The target is a DUF2173 domain-containing protein from Sulfolobaceae.

Target sequence: MAYQDIPGLIGVYKISGNTVSKIYGEDLKMDPNKLVSILMENMRIGEEEYKKLGYGPFLGFAMILDNVGIAYLNETIIVVDAVKTDWSKVLEELRKGVVTA

Starting binder: LNPKDKAKYLLFAEDGDILEIVFEDGVITPSYIDGTPESNKKVPLLSEKKLERLIKNSIDLEKDYLGEN

In silico complex, binder last:
């Protein structure tokens, strides 16, 4: 299991109830309550709109911005430098469920 | 939404397909990316208000990240 294989990785975190814990990398640099709130709203909206398409199951999502990327799946958050990262590797690590410490 | 901001919201499907929602130059453009070279699946009419909310939330989060450093 190799988070270090993700170029530009900043940190990996886990949502547990209303809390966010660091699994790997740098300390979270944003309000964890705001982060969780936005992730939950965007997950809800994204899933709702995706279901309209009638395709296969929805797994998770990523937000790709100018300087930061944030991906979420299975209660795991990966924060990366959006310019440096490889989104295929980010998705690969999220699909693994990121269970090893 | 500020037309100078850029954002992408990617939805990942189990089969490797991606629903991509791009905001650039003030325009929100949804597209569906199939893993096969010759087929892009049709994107039905999605709710513009909800897509706008996704993008706004994403941009707001980045601004919070940058402002709290």
């Amino acid at each position: 299991m190799a988070y270090q294989d993700i170029p530009g990785l900043i940190g990996v975190y886990k949502i547990s109830g209303n809390t966010v814990s660091k699994i790997y990398g740098e300390d979270l640099k944003m309000d964890p309550n705001k982060l969780v709130s936005i992730l939950m709203e965007n997950m809800r909206i994204g899933e709702e709109e995706y279901k309209k398409l009638g395709y296969g199951p929805f797994l998770g999502f990523a937000m790709i911005l100018d300087n930061v990327g944030i991906a979420y799946l299975n209660e795991t958050i990966i924060v990366v430098d959006a310019v440096k990262t490889d989104w295929s590797k980010v998705l690969e690590e999220l699909r693994k469920g990121v269970v090893t410490a | 939404l500020n037309p100078k901001d850029k954002a992408k919201y990617l939805l990942f499907a189990e089969d490797g397909d991606i629903l991509e929602i791009v905001f650039e130059d003030g325009v929100i453009t949804p597209s569906y990316i199939d893993g096969t070279p010759e087929s892009n699946k049709k994107v039905p009419l999605l709710s513009e208000k909800k897509l706008e909310r996704l993008i706004k939330n994403s941009i707001d989060l980045e601004k919070d990240y940058l402002g709290e450093n």

All structures and changes in binding described here are computed predictions, not measurements.

Q: How does L61W/E62N, in the binder's second helix, compare with the starting design?

A: Predicted affinity falls, so the start remains the reference, the best design so far. W61 reaches target M63 and V68 but leaves L35, while N62 loses hydrogen bonds to the target backbone at D66 and N67. Either mutation could be responsible.

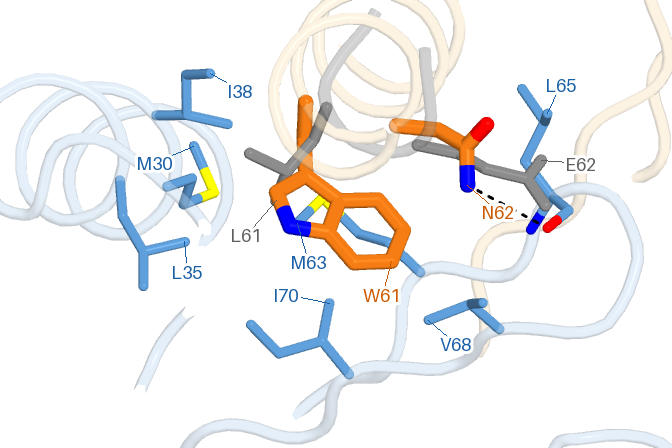
L61W/E62N near target M30, I38 and L65, with old side chains gray, new ones orange and target residues blue. These views use one predicted model apiece and draw its polar contacts as dashes; a bond that most other predictions lack is treated as absent in the text.

Q: What does S39M do in the first helix?

A: Predicted affinity holds level, and the reference stays. Methionine reaches target Y55, where serine has no steady partner, but hydrogen bonds to target N42 disappear elsewhere, perhaps cancelling the gain.

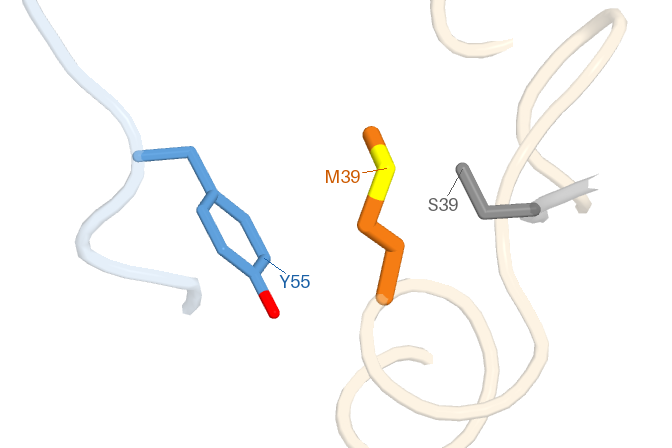
S39M beside target Y55, with the old binder laid onto the new pose.

Q: What about Y9V, in the first strand?

A: It is predicted to be tolerated, with no gain, and is not kept. Valine gives up tyrosine's hydrogen bond to the target N42 backbone and most of its packing, suggesting that the ring is dispensable.

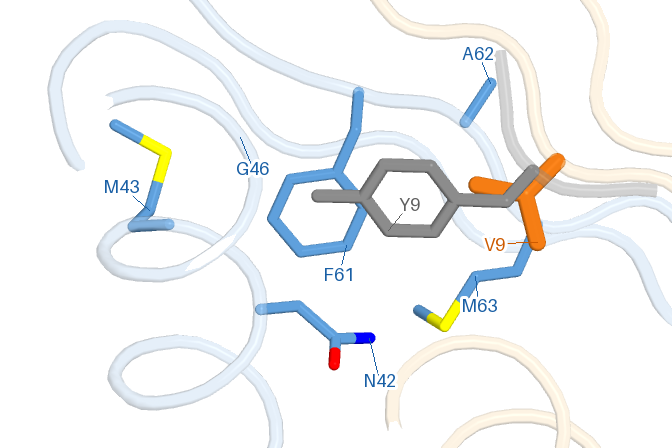
Y9V near target N42, F61 and M63.

Q: How does F12D/Y65E, spanning the first strand and second helix, fare?

A: This mutant is predicted to bind far more weakly, and it cannot be placed reliably on the target. In the reference, F12 lies against target F61, A62 and L91, and Y65 against target K29, M30 and V68. Charges probably suit these largely nonpolar patches poorly, though neither mutation is tested alone.

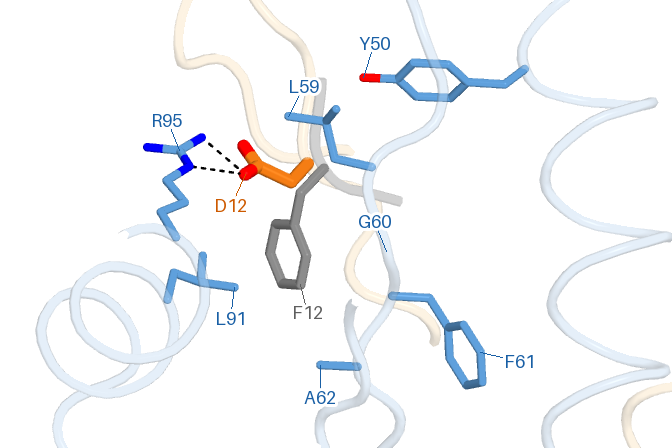
F12D with target F61, A62 and L91.

Q: What happens with E62M in the second helix?

A: The calculation is indifferent, so the reference stands. Methionine trades glutamate's hydrogen bonds to the target backbone for added contact with target M63 and I70, and removes a negative charge near target D66. The gains and losses appear to balance.

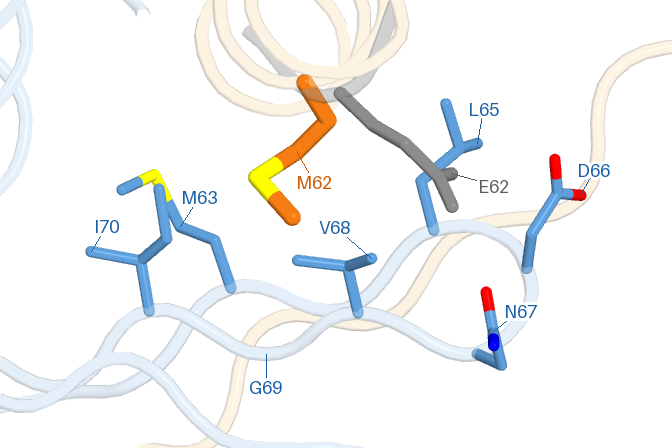
E62M among target M63, L65, D66 and I70.

Q: And V43W, in the first helix?

A: It is disfavored by the calculation. Valine grazes target L53, whereas tryptophan finds no lasting partner. Binder Y32 also loses its hydrogen bond to target Y50, but so it does in tolerated mutants, leaving the decline unexplained.

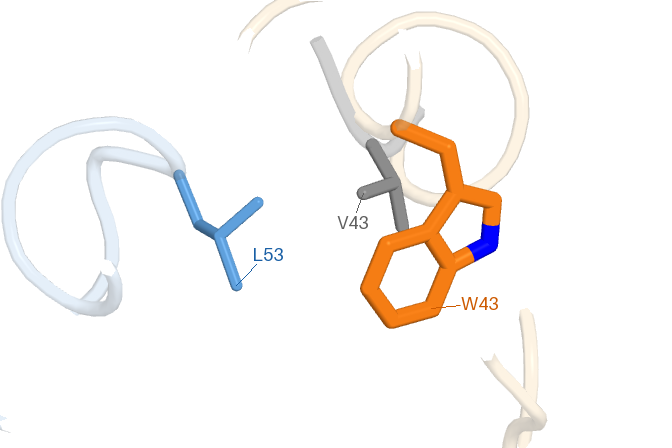
V43W near target L53.

Q: What follows from L19E/L54V, in the second strand and second helix?

A: Predicted affinity falls sharply. E19 abandons leucine's contact with target L53. V54 still touches target N42 and I45, but its backbone no longer bonds to N42. Binder E14 also loses its backbone pairing with target P57. A charge beside a nonpolar patch may be costly, although the shorter valine could contribute.

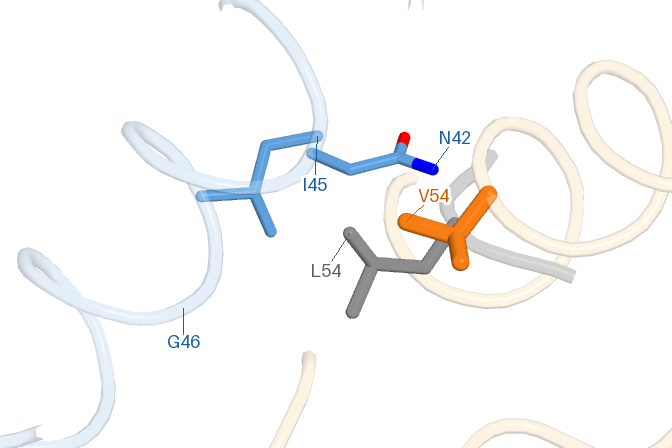
L54V beside target N42, I45 and G46.

Q: Does E14A, in the loop after the first strand, matter?

A: The mutant is equivalent by the score and is set aside. Alanine loses a backbone hydrogen bond to target R95 but keeps the pairing with P57 and contact with L59, so the acidic side chain seems to add little.

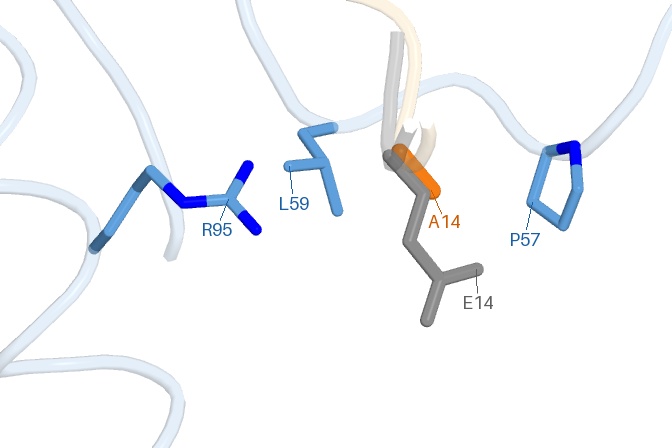
E14A with target P57, L59 and R95.

Q: What is the effect of K42Y/E68N, in the first helix and the tail?

A: The pair is predicted to be damaging. Y42, like lysine, only brushes target Y55, and N68 loosens the contact with target M30. Hydrogen bonds to target Y50 and N42 vanish elsewhere, but the contacts single out neither mutation.

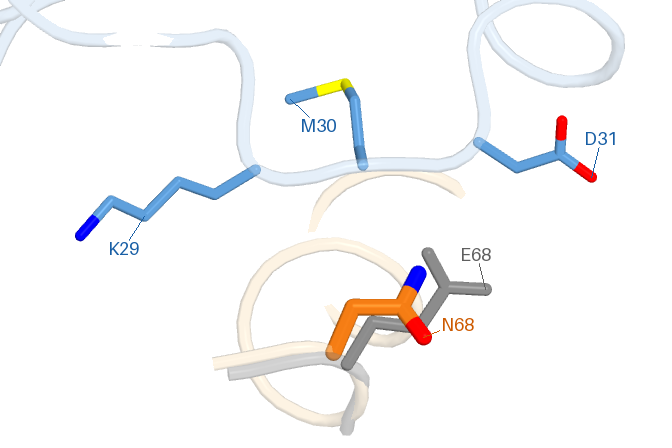
E68N near target K29, M30 and D31.

Q: How does the first strand respond to F12I?

A: Predicted affinity is essentially unchanged, and F12 stays. Isoleucine preserves the backbone pairing with target L59 and G60 and still meets F61 and L91. A sizeable nonpolar side chain apparently suffices without an aromatic ring.

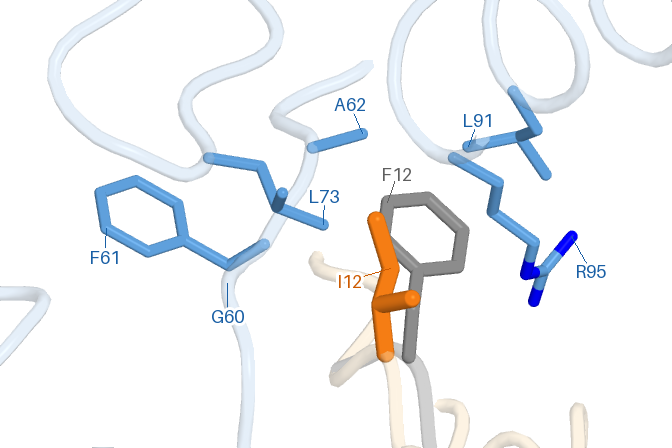
F12I among target F61, L73 and L91.

Q: What does E62L bring to the second helix?

A: Predicted affinity rises, and this mutant becomes the reference. Leucine settles against target M63, I64, L65 and I70, the repulsion from target D66 goes, and binder L10 gains contact with target A62 and W87. Methionine makes similar contacts without benefit, so a compact, branched shape may matter as well as nonpolar character.

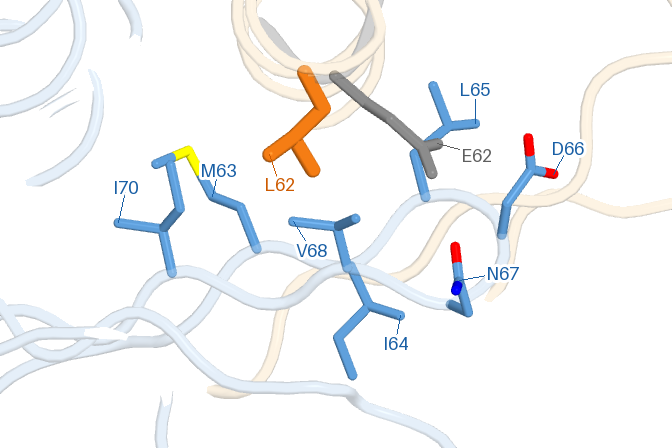
E62L with target M63, I64, L65, D66 and I70.

Q: How does L62I compare at the same site?

A: The two are level by the score, so leucine is retained. Isoleucine touches the same target residues plus V68, consistent with a patch that accepts either branched shape.

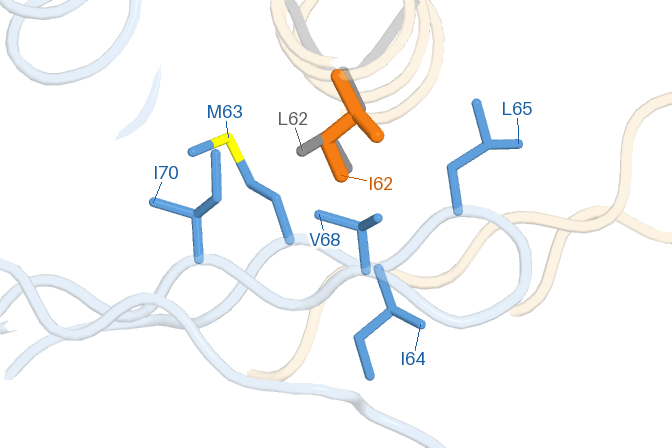
L62I among target M63, L65, V68 and I70.

Q: What comes of L45K, in the first helix?

A: It is predicted to be tolerated but is not adopted. Leucine only skims target K52 and L53, and lysine makes no persistent contact, so there is probably little to lose.

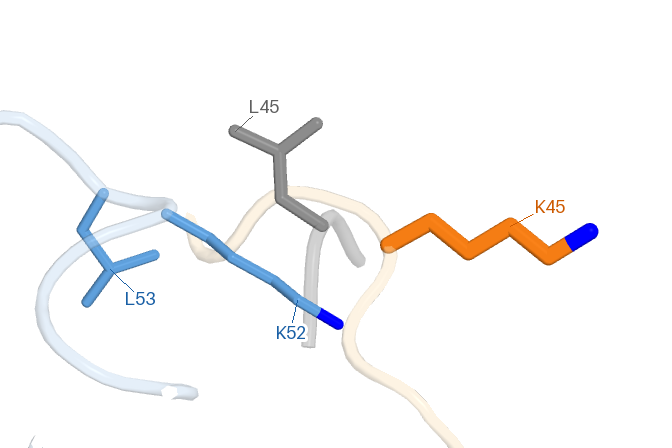
L45K near target K52 and L53.

Q: Does L66I, late in the second helix, change anything?

A: Predicted binding stays about the same, as does the reference. Both side chains rest against target L65, D66 and V68, which seem insensitive to where the chain branches.

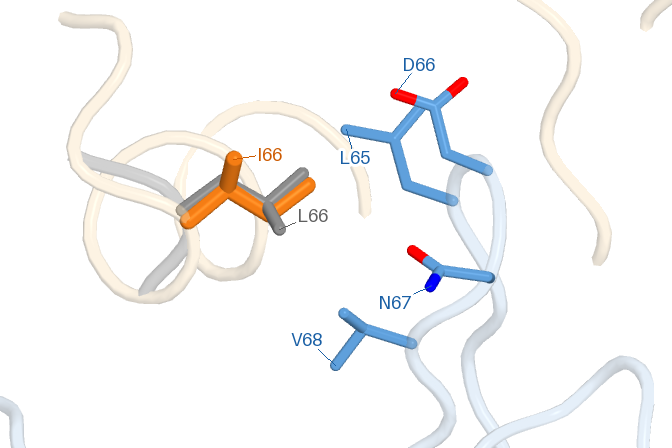
L66I beside target L65, D66 and V68.

Q: How does Y9V fare in a binder carrying L62?

A: It is predicted to bind more tightly, making Y9V/E62L the reference. Valine again drops the contacts with target N42 and F61, and only grazes A62. Elsewhere, binder Y32 regains its hydrogen bond to target Y50, and binder D60 forms a salt bridge with target K34. The smaller residue may let this binder seat differently; its earlier neutrality shows that the benefit depends on context.

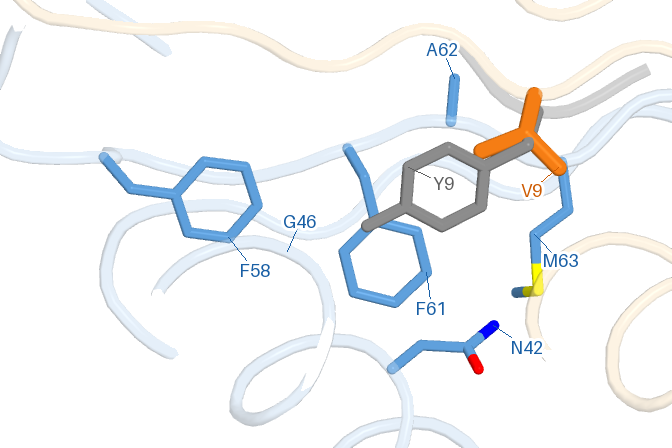
Y9V with target N42, F61 and A62.

Q: What does the calculation make of L61H, in the second helix?

A: It is strongly disfavored. Histidine keeps leucine's contacts with target M30, K34, L35 and I38 but loses M63, and the salt bridge from binder D60 to target K34 breaks. Burying a polar ring among mostly nonpolar side chains is the likely cost.

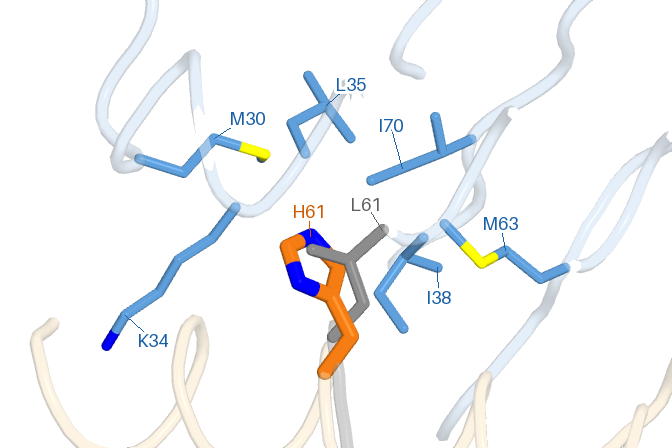
L61H among target M30, L35, I38 and M63.

Q: What about K8R/F12H, both in the first strand?

A: The mutant is inferior by the score. R8 meets target I64 just as lysine does. H12 keeps its backbone pairing and adds a hydrogen bond to target R95, but leaves F61 and A62. That lost nonpolar contact is a plausible cause, though the mutations are not separated.

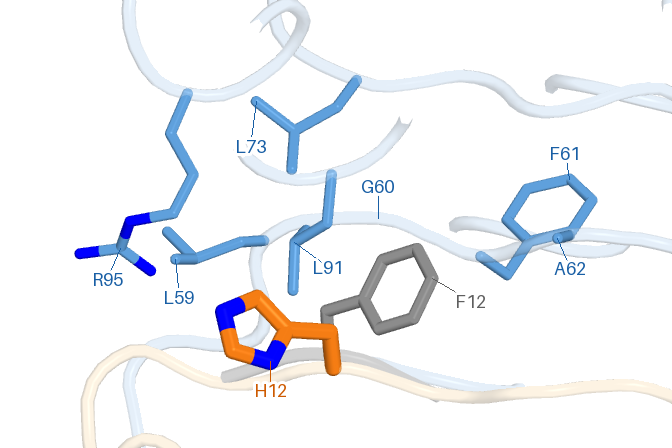
F12H near target F61, A62, L91 and R95.

Q: How does Y32F/S39M, in the third strand and first helix, perform?

A: The pair is predicted to be advantageous and joins the reference. F32 cannot hydrogen-bond to target Y50 but still lies against Y50, L53 and Y55, while M39 makes fuller contact with target Y55 than serine does. Together they may cover this nonpolar patch better. S39M alone is neutral in the starting design and Y32F is never tested alone, so neither can take the credit.

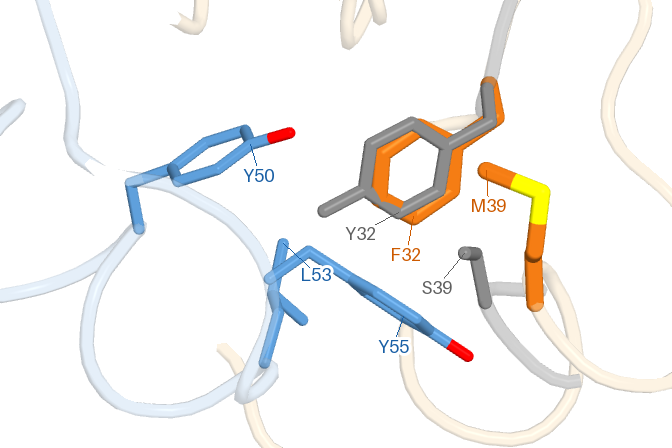
Y32F/S39M beside target Y50, L53 and Y55.

The best design overall carries Y9V/Y32F/S39M/E62L and is predicted, with a confidently modelled interface, to bind far more tightly than the start.

Final binder: LNPKDKAKVLLFAEDGDILEIVFEDGVITPSFIDGTPEMNKKVPLLSEKKLERLIKNSIDLLKDYLGEN

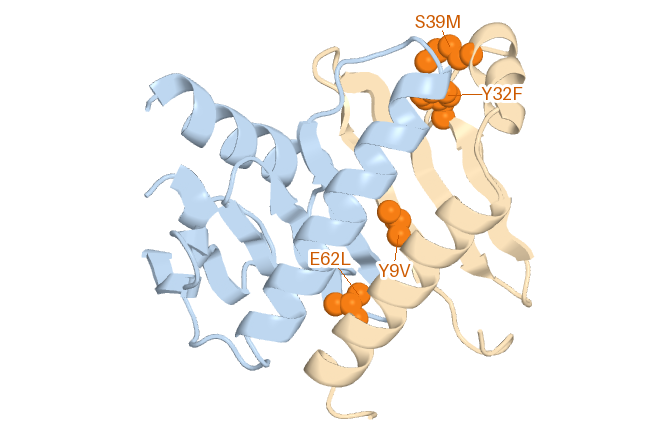
The final complex, with the target pale blue, the binder pale orange and the side chains of Y9V/Y32F/S39M/E62L as orange spheres.

Q: What does this target want from a binder?

A: The predictions favor a strand that pairs, through the backbones of binder K8, L10, F12 and E14, with the target from I64 back to P57. Phenylalanine or isoleucine suits position 12, and valine is preferred to tyrosine at 9 once L62 is present.

On the binder's second helix, they favor leucine at 61 and leucine or isoleucine at 62, covering the nonpolar surface around target M63, with Y65 alongside. Polar contacts from binder K50, R53, N57 and D64 to target E48, E41, N42 and K34 persist, though they are untested. Near target Y50, L53 and Y55, the favored binder residues are nonpolar: L19, F32 and M39.

The calculation argues against histidine at binder position 61 and tryptophan at 43. Less certainly, because the evidence comes from paired mutations, it also disfavors polar or acidic replacements at 12, 19 and 65.